Q: What is the target, and where is the site?

A: It is the antirepressor protein C-terminal domain-containing protein from Acetobacter, possibly just one domain of it. The site is mostly strands, with exposed aromatic side chains and a helix alongside. All structures and outcomes here are computed, and none has been tested experimentally.

Q: The target sequence is MPLSQFTRAAHANGFIFKQNGKWNAYSDKVKAGYCYVKFHPYRDRDGDERFSPQVFFTPKGITRLVKITGQH

The starting binder, a nanobody numbered sequentially along its chain, is QVQLVESGGGLVQAGDSLTLSCAASGRTSNIQLLGWFRQHPGKEREFVASIDLVLGEIYYADSVKGRFTISRDDVKNMVYLQMNSLKPEDTAVYYCAAIVVSTRGGRLDYDYYWGQGTQVTVSS

Predicted complex (target, then binder):
């Protein structure tokens, strides 16, 4: 499954949503162990570094999403 | 709803060690990330070190690796920055930062908190 197709499927099935131009996660999917968030240093438009969140999928989350999409 | 107070800054000589402390108070149970940033005179703020309390991961900026150590005391809600082998280029205001992760309407929500900073000055 191409990355763009995976992202669209994850959005459509309530794993992730877009907020301020970035992907964020639904809490029930994090609690279920399908995804998690890491924070990385990011240089903002003023040149100051701050943390930016990034969503990652677990193998369990990938398997779950593939199973859901394979049933359609 | 989280307050961060840094302490332990001061004037030291090159090669000295110094420990910064950050006390977190308020609604601290949902803090996922604690970290340190610094701002050199006349420059933008830069990342120094962080600890992710959920993932158990520690990160350092390249400029401080091997010299600085971040640690925490989760009972006291403290984070520390042990700074060894200090150099004049480490002179900066050091800021404690925290990220609280919570749920709002079934969505993850992130709140960012900053301390007021503590000055570290390293003389040559």
């Amino acid at each position: 499954m191409p990355l763009s197709q995976f992202t669209r499927a994850a959005h459509a099935n309530g794993f992730i949503f877009k907020q301020n131009g970035k992907w964020n996660a639904y809490s029930d999917k994090v609690k279920a162990g399908y995804c998690y968030v890491k924070f990385h240093p990011y240089r903002d438009r003023d040149g100051d570094e701050r943390f930016s969140p990034q969503v990652f999928f677990t193998p369990k989350g990938i398997t779950r999403l593939v199973k859901i999409t394979g049933q359609h | 709803q989280v307050q961060l107070v840094e302490s332990g800054g001061g004037l030291v000589q090159a090669g000295d060690s110094l420990t910064l402390s950050c006390a977190a108070s308020g609604r601290t149970s949902n803090i996922q990330l604690l970290g340190w940033f610094r701002q050199h005179p006349g420059k933008e703020r830069e990342f120094v070190a962080s600890i992710d309390l959920v993932l158990g991961e520690i990160y350092y900026a390249d400029s401080v690796k091997g010299r600085f150590t971040i640690s925490r005391d989760d009972v006291k809600n403290m984070v520390y920055l042990q700074m060894n082998s200090l150099k004049p280029e480490d002179t900066a205001v050091y800021y404690c930062a925290a990220i609280v992760v919570s749920t709002r309407g079934g969505r993850l929500d992130y709140d960012y908190y900053w301390g007021q900073g503590t000055q570290v000055t390293v003389s040559s």

How do they meet?

A: The binder's Leu33 and Ile99 cover the target's Phe39 and Phe51, while its framework lies along target residues 47 to 51. Its CDR2 reaches the target's Lys38, and its CDR3 runs along target residues 24 to 27. This design is the initial template, meaning the best so far, on which each step builds.

Q: What comes of changing serine 50 to phenylalanine and aspartate 52 to valine in CDR2?

A: The pair is predicted to weaken binding greatly. Ser50 rests against the target's Phe51, and Asp52 only grazes its Val37 and Phe39. Afterwards no reliable pose emerges, so contacts cannot explain the loss. The template stays.

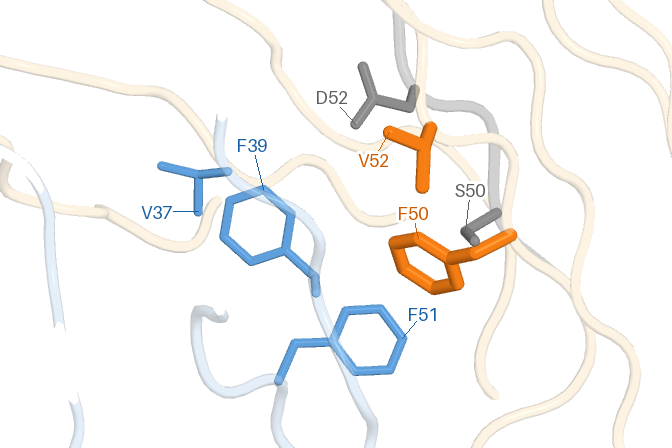
Serine 50 to phenylalanine and aspartate 52 to valine near target Val37, Phe39 and Phe51, with old side chains gray, new ones orange and target residues blue. In every panel, a dashed line is a polar contact in that particular model; the discussion ignores those that don't recur across predictions.

Q: And glycine 106 to tyrosine with leucine 108 to isoleucine, in CDR3?

A: This is predicted to bind worse. Tyr106 keeps the backbone bonds to the target's Ser27 and adds contact with its Tyr26, which the binder's Arg107 loses. Ile108 gives up leucine's packing and backbone pairing with the target's Ala25, possibly loosening the loop.

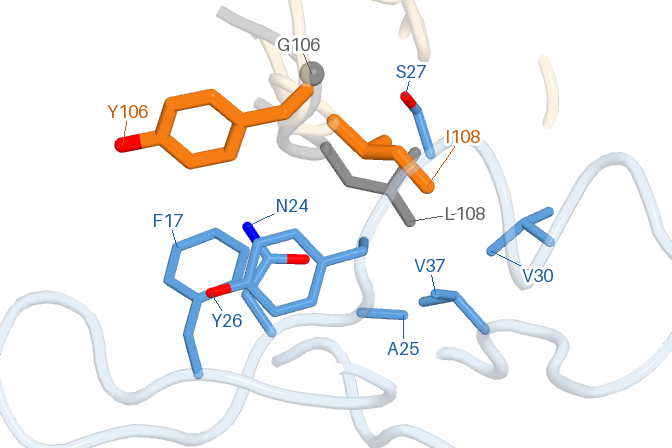
Leucine 108 to isoleucine and glycine 106 to tyrosine beside target Ala25, Tyr26 and Ser27.

Q: What if glycine 106 to tyrosine comes with leucine 108 to methionine?

A: Predicted binding is again weaker. Met108 preserves leucine's packing on the target's Ala25, Ser27 and Val30, but the backbone pairing with Ala25 goes, and the binder's Arg107 again leaves target Tyr26. The shared tyrosine could be responsible, though it is never isolated.

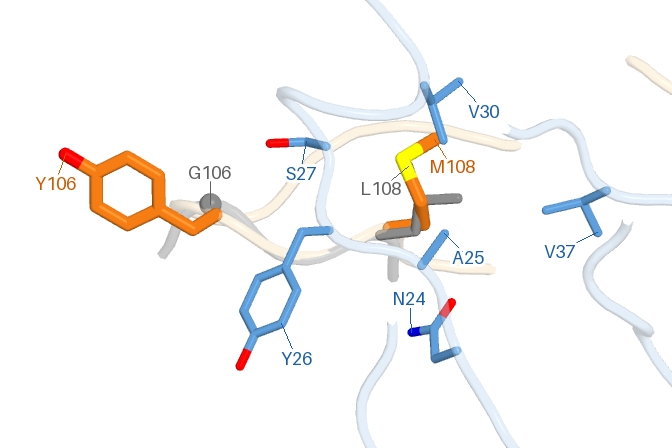
Leucine 108 to methionine and glycine 106 to tyrosine near target Ala25, Ser27 and Val30.

Q: How about leucine 55 to tyrosine and glutamate 57 to lysine in CDR2?

A: They are predicted to weaken binding sharply. Tyr55 still touches the target's Tyr36 but no longer its Lys38. Glu57's salt bridge to Lys38 disappears, and Lys57 finds no lasting partner. Putting a positive charge near that lysine plausibly contributes.

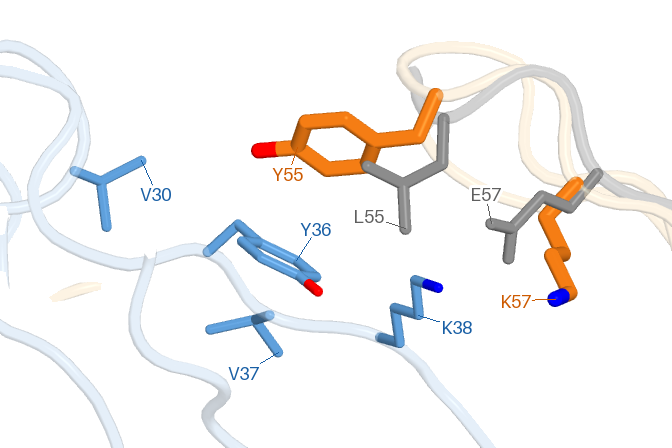
Leucine 55 to tyrosine and glutamate 57 to lysine by target Tyr36 and Lys38.

Q: Glutamine 32 to leucine in CDR1, with leucine 108 to tryptophan?

A: The design is predicted to bind far worse, and its placement becomes uncertain. Leucine cannot supply Gln32's side-chain hydrogen bond to the target's Val37 backbone, and tryptophan may be too large for Leu108's place by target Ala25 and Val30.

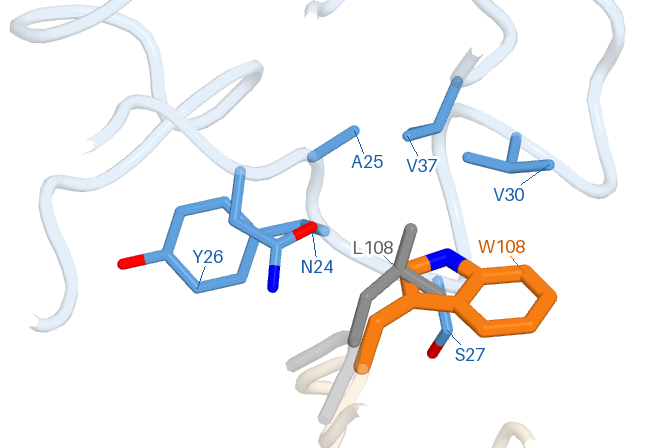
Leucine 108 to tryptophan near target Ala25, Ser27 and Val30.

Q: What about glutamate 57 to serine, glycine 106 to alanine, leucine 108 to phenylalanine and tyrosine 110 to histidine?

A: Together they are predicted to weaken binding. Ala106 keeps its backbone bonds, and Phe108 reaches the target's Val37 and Phe39. However, Ser57 forfeits the salt bridge, and His110 loses tyrosine's contacts with target Asn24 and Val37. Those losses may outweigh the added packing.

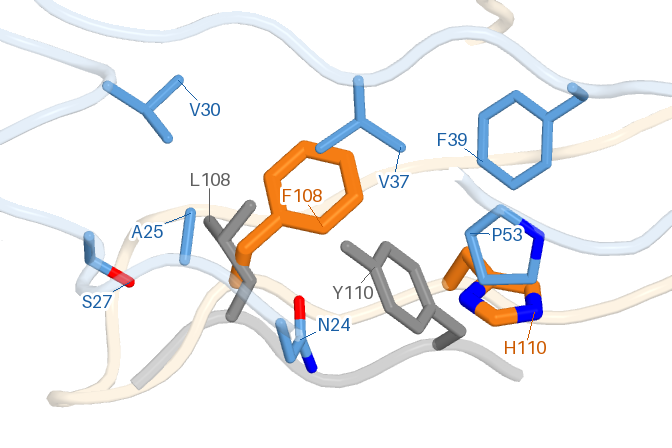
Leucine 108 to phenylalanine and tyrosine 110 to histidine among target Asn24, Val37, Phe39 and Pro53.

Q: And serine 50 to isoleucine with arginine 107 to phenylalanine?

A: Predicted binding is much worse. Ile50 still meets the target's Phe51, and Phe107, like arginine, lies on its Phe17 and Tyr26. Elsewhere, the binder's Ile99 loses Phe51 and its Glu46 nears the target's like-charged Glu49. Extra bulk at position 50 may shift the fit.

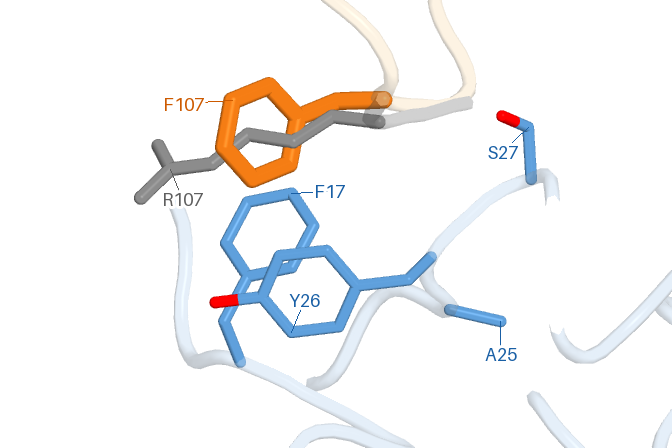
Arginine 107 to phenylalanine beside target Phe17 and Tyr26.

Q: What follows from glutamine 32 to arginine, leucine 33 to valine, glutamate 57 to aspartate and tyrosine 112 to glutamine?

A: Predicted binding is about the same, so the template stays. Arg32, Val33 and Asp57 preserve their predecessors' contacts, including the salt bridge. Gln112 adds a hydrogen bond to the target's Phe51 backbone, while the binder's Tyr110 loses its bond to target Asn24. Gains and losses may cancel.

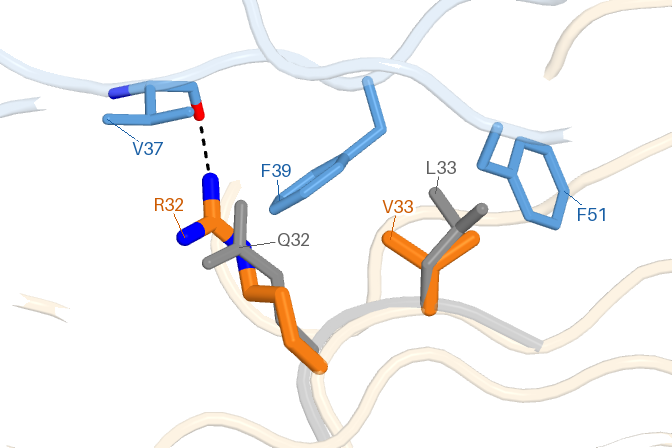
Glutamine 32 to arginine and leucine 33 to valine near target Val37, Phe39 and Phe51.

Q: Aspartate 52 to isoleucine and arginine 107 to serine?

A: These are predicted to weaken binding severely, leaving no dependable pose. Serine is probably too short to cover the target's Phe17 and Tyr26 as arginine does, but losing the binder's Asp52 could matter as much.

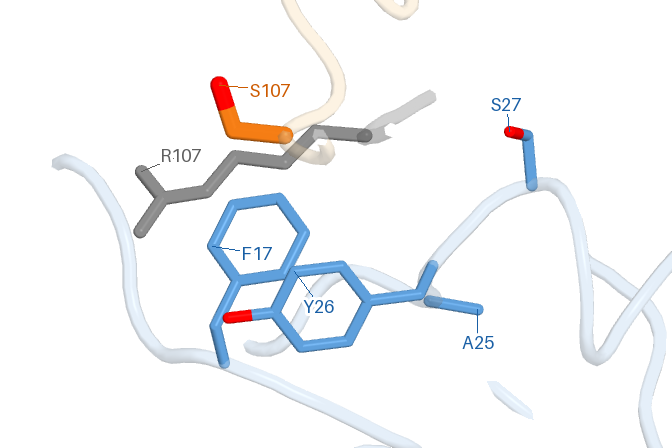
Arginine 107 to serine near target Phe17 and Tyr26.

Q: How does glutamine 32 to leucine fare with arginine 107 to methionine?

A: It is predicted to bind far worse. Met107 retains the target's Phe17 and Tyr26, and Leu32 its Phe39, but the hydrogen bond to target Val37 vanishes. The binder's Leu108 also loses its backbone pairing with target Ala25. Nonpolar contact alone seems a poor substitute here.

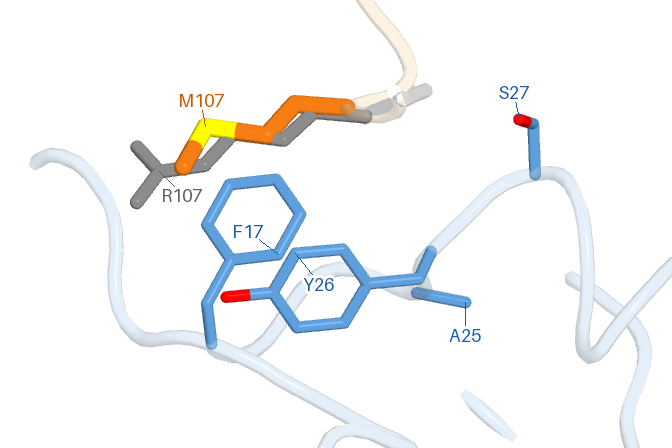
Arginine 107 to methionine against target Phe17 and Tyr26.

Q: And aspartate 52 to leucine with arginine 107 to isoleucine?

A: Predicted binding falls steeply, with no trustworthy pose to inspect. Arg107's contacts with the target's Phe17 and Tyr26 may be hard to replace. Asp52 hardly touches the target, so any role it has may lie in shaping CDR2.

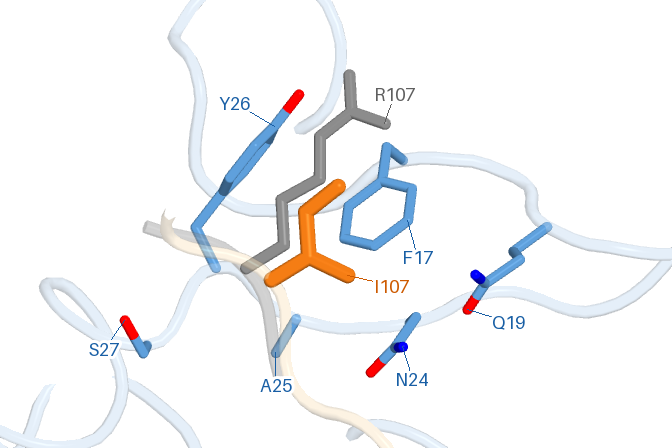
Arginine 107 to isoleucine near target Phe17 and Tyr26.

Q: What about leucine 33 to valine and isoleucine 99 to valine?

A: The pair is predicted to strengthen binding, and both changes enter the template. Each valine keeps contact with the target's Phe39 and Phe51. The binder's Ala97 now reaches Phe51, and its Trp114 meets target Arg50. Smaller side chains may let the surfaces settle closer.

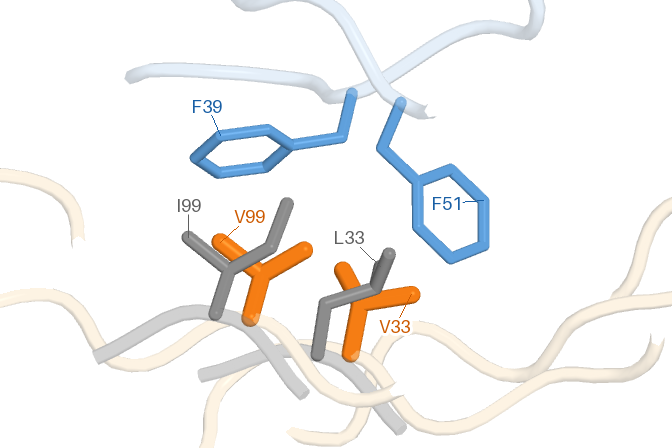
Leucine 33 to valine and isoleucine 99 to valine against target Phe39 and Phe51.

Q: Glutamine 32 to isoleucine, leucine 55 to tryptophan, tyrosine 110 to glutamine and tyrosine 112 to isoleucine?

A: This is predicted to bind much worse, and no convincing complex forms. It removes Gln32's hydrogen-bonding group, Tyr110's ring from the target's Val37, Phe39 and Pro53, and Tyr112's ring from its Phe51. The blame cannot be apportioned.

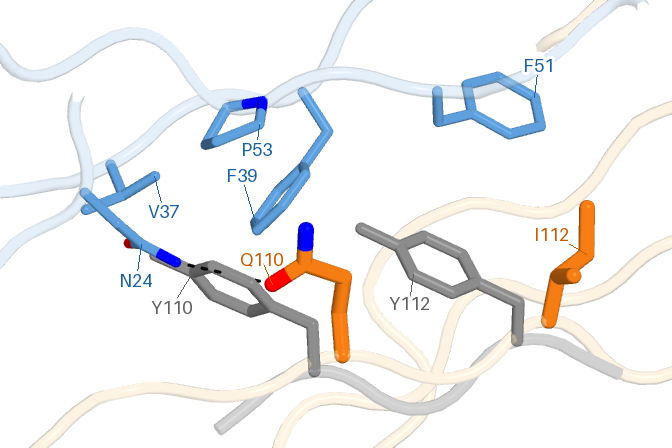
Tyrosine 110 to glutamine and tyrosine 112 to isoleucine near target Phe39, Phe51 and Pro53.

Q: How about glutamine 32 to arginine, threonine 103 to asparagine, aspartate 109 to leucine and tyrosine 112 to glutamine?

A: This design is predicted to bind better and becomes the template. Arg32 keeps the bond to the target's Val37, and Asn103 hydrogen-bonds to its Ser27, which threonine merely touched. Leu109 lies against target Phe17 and Gln19, where aspartate had no stable contact. Gln112 bonds to the target's Phe51 backbone and touches its Arg50. Arg32 and Gln112 appeared in an earlier neutral step, which hints at Asn103 or Leu109 without isolating either.

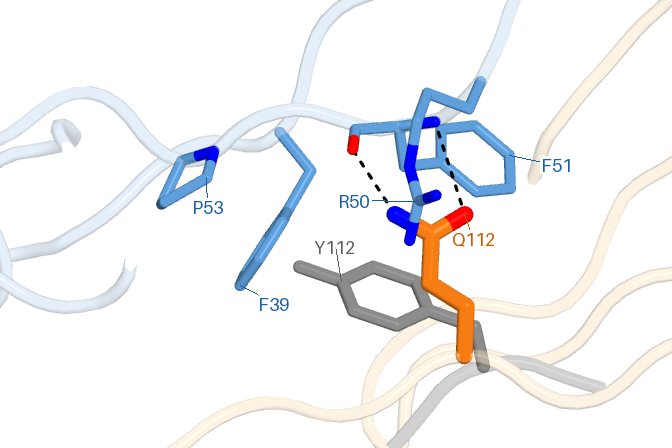
Tyrosine 112 to glutamine beside target Arg50 and Phe51.

Q: And valine 101 to glutamate with serine 102 to threonine, in CDR3?

A: They are predicted to strengthen binding, and both are carried forward. Neither position holds a contact with the target, before or after. The binder's Leu108, however, regains a backbone bond to target Asn24 and packing on Ala25, suggesting an indirect effect through loop shape.

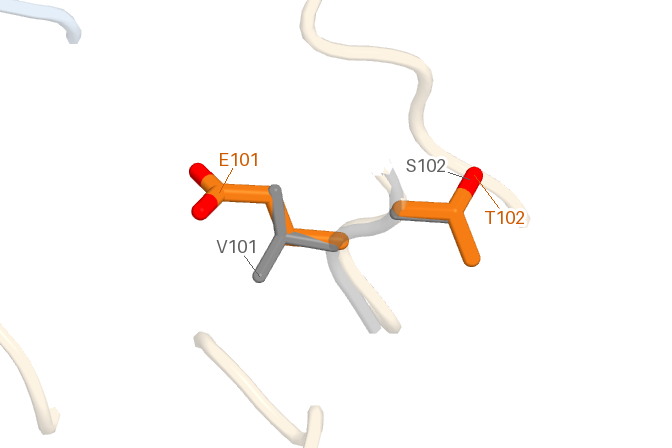
Valine 101 to glutamate and serine 102 to threonine, with no target residue close enough to be drawn.

Q: What of aspartate 52 to threonine and leucine 108 to methionine?

A: This is predicted to bind worse than the template. Met108 loses leucine's contacts with the target's Asn24 and Tyr26. Thr52 loses aspartate's faint contact, while the binder's Arg32 leaves target Val37 and Phe39, and its Leu55 leaves Lys38. Asp52 may help position those neighbours.

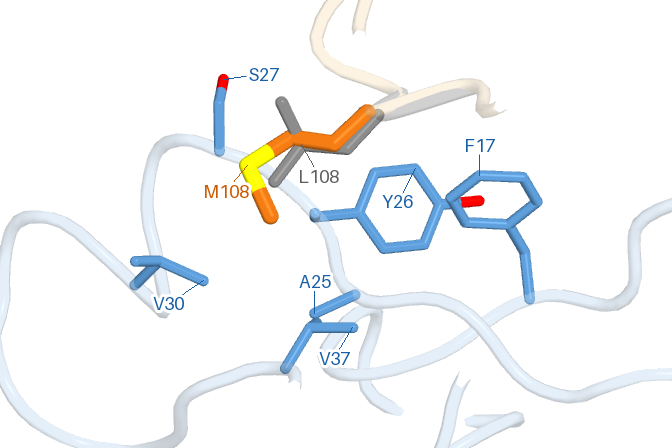
Leucine 108 to methionine near target Ala25, Tyr26, Ser27 and Val30.

Q: Valine 33 to leucine, with leucine 55 to phenylalanine?

A: Predicted binding is essentially unchanged, and neither is kept. Leu33 covers the same target phenylalanines as valine, while Phe55 keeps the target's Lys38 and adds its Tyr36. Both positions seem to allow some variation in hydrophobic size.

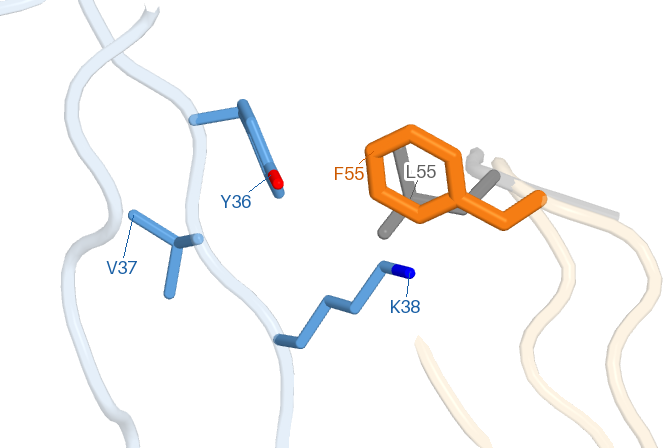
Leucine 55 to phenylalanine by target Tyr36 and Lys38.

Q: And valine 54 to isoleucine with aspartate 111 to glutamate?

A: Predicted binding stays level, so the template stands. Position 54 remains without a lasting target contact, and Glu111, like aspartate, only brushes the target's Gln19. The binder's Leu108 loses target Tyr26, at no apparent cost.

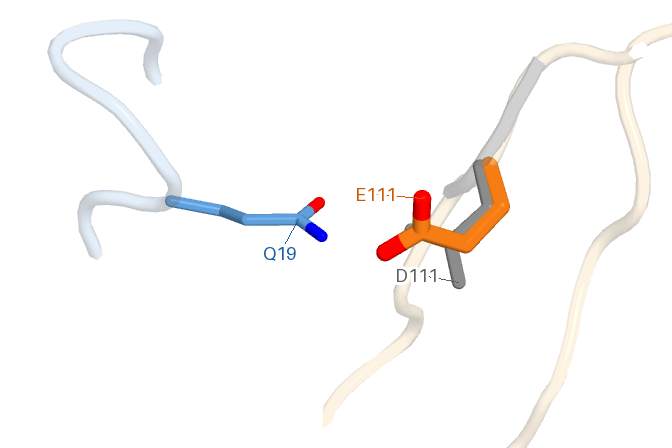
Aspartate 111 to glutamate near target Gln19.

Q: Which design is best overall?

A: The template carrying Arg32, Val33, Val99, Glu101, Thr102, Asn103, Leu109 and Gln112. It is predicted to bind far better than the start, with a confidently modelled interface.

Its sequence is QVQLVESGGGLVQAGDSLTLSCAASGRTSNIRVLGWFRQHPGKEREFVASIDLVLGEIYYADSVKGRFTISRDDVKNMVYLQMNSLKPEDTAVYYCAAVVETNRGGRLLYDQYWGQGTQVTVSS

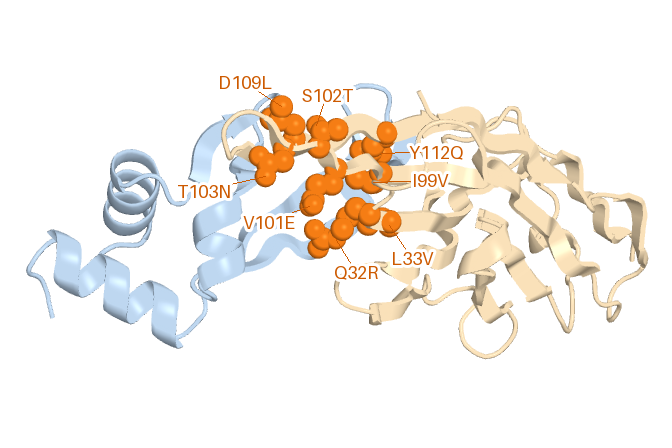
The final complex, with the target pale blue, the binder pale orange and side chains that differ from the start as orange spheres.

Q: What does this target want from a binder?

A: The predictions favor compact hydrophobic side chains at binder positions 33 and 99 over the target's Phe39 and Phe51, with framework Phe37, Arg45 and Phe47 along the adjoining strand. They favor a hydrogen-bond donor, glutamine or arginine, at 32 for the target's Val37 backbone, and an acid at 57 for its Lys38.

In the binder's CDR3, they favor Gly106 and Leu108 pairing with the target's backbone, Arg107 and Leu109 against its Phe17, and Tyr110 over its Phe39 and Pro53. The amides Asn103 and Gln112 suit the target's Ser27 and Phe51 backbone, and Glu101 with Thr102 may support the loop.

Since the changes come in combinations, the cautions are inferences. The predictions disfavor bulk at binder positions 50 and 106, a nonpolar residue at 32, lysine at 57, and replacing Asp52, Arg107, Leu108 or Tyr110.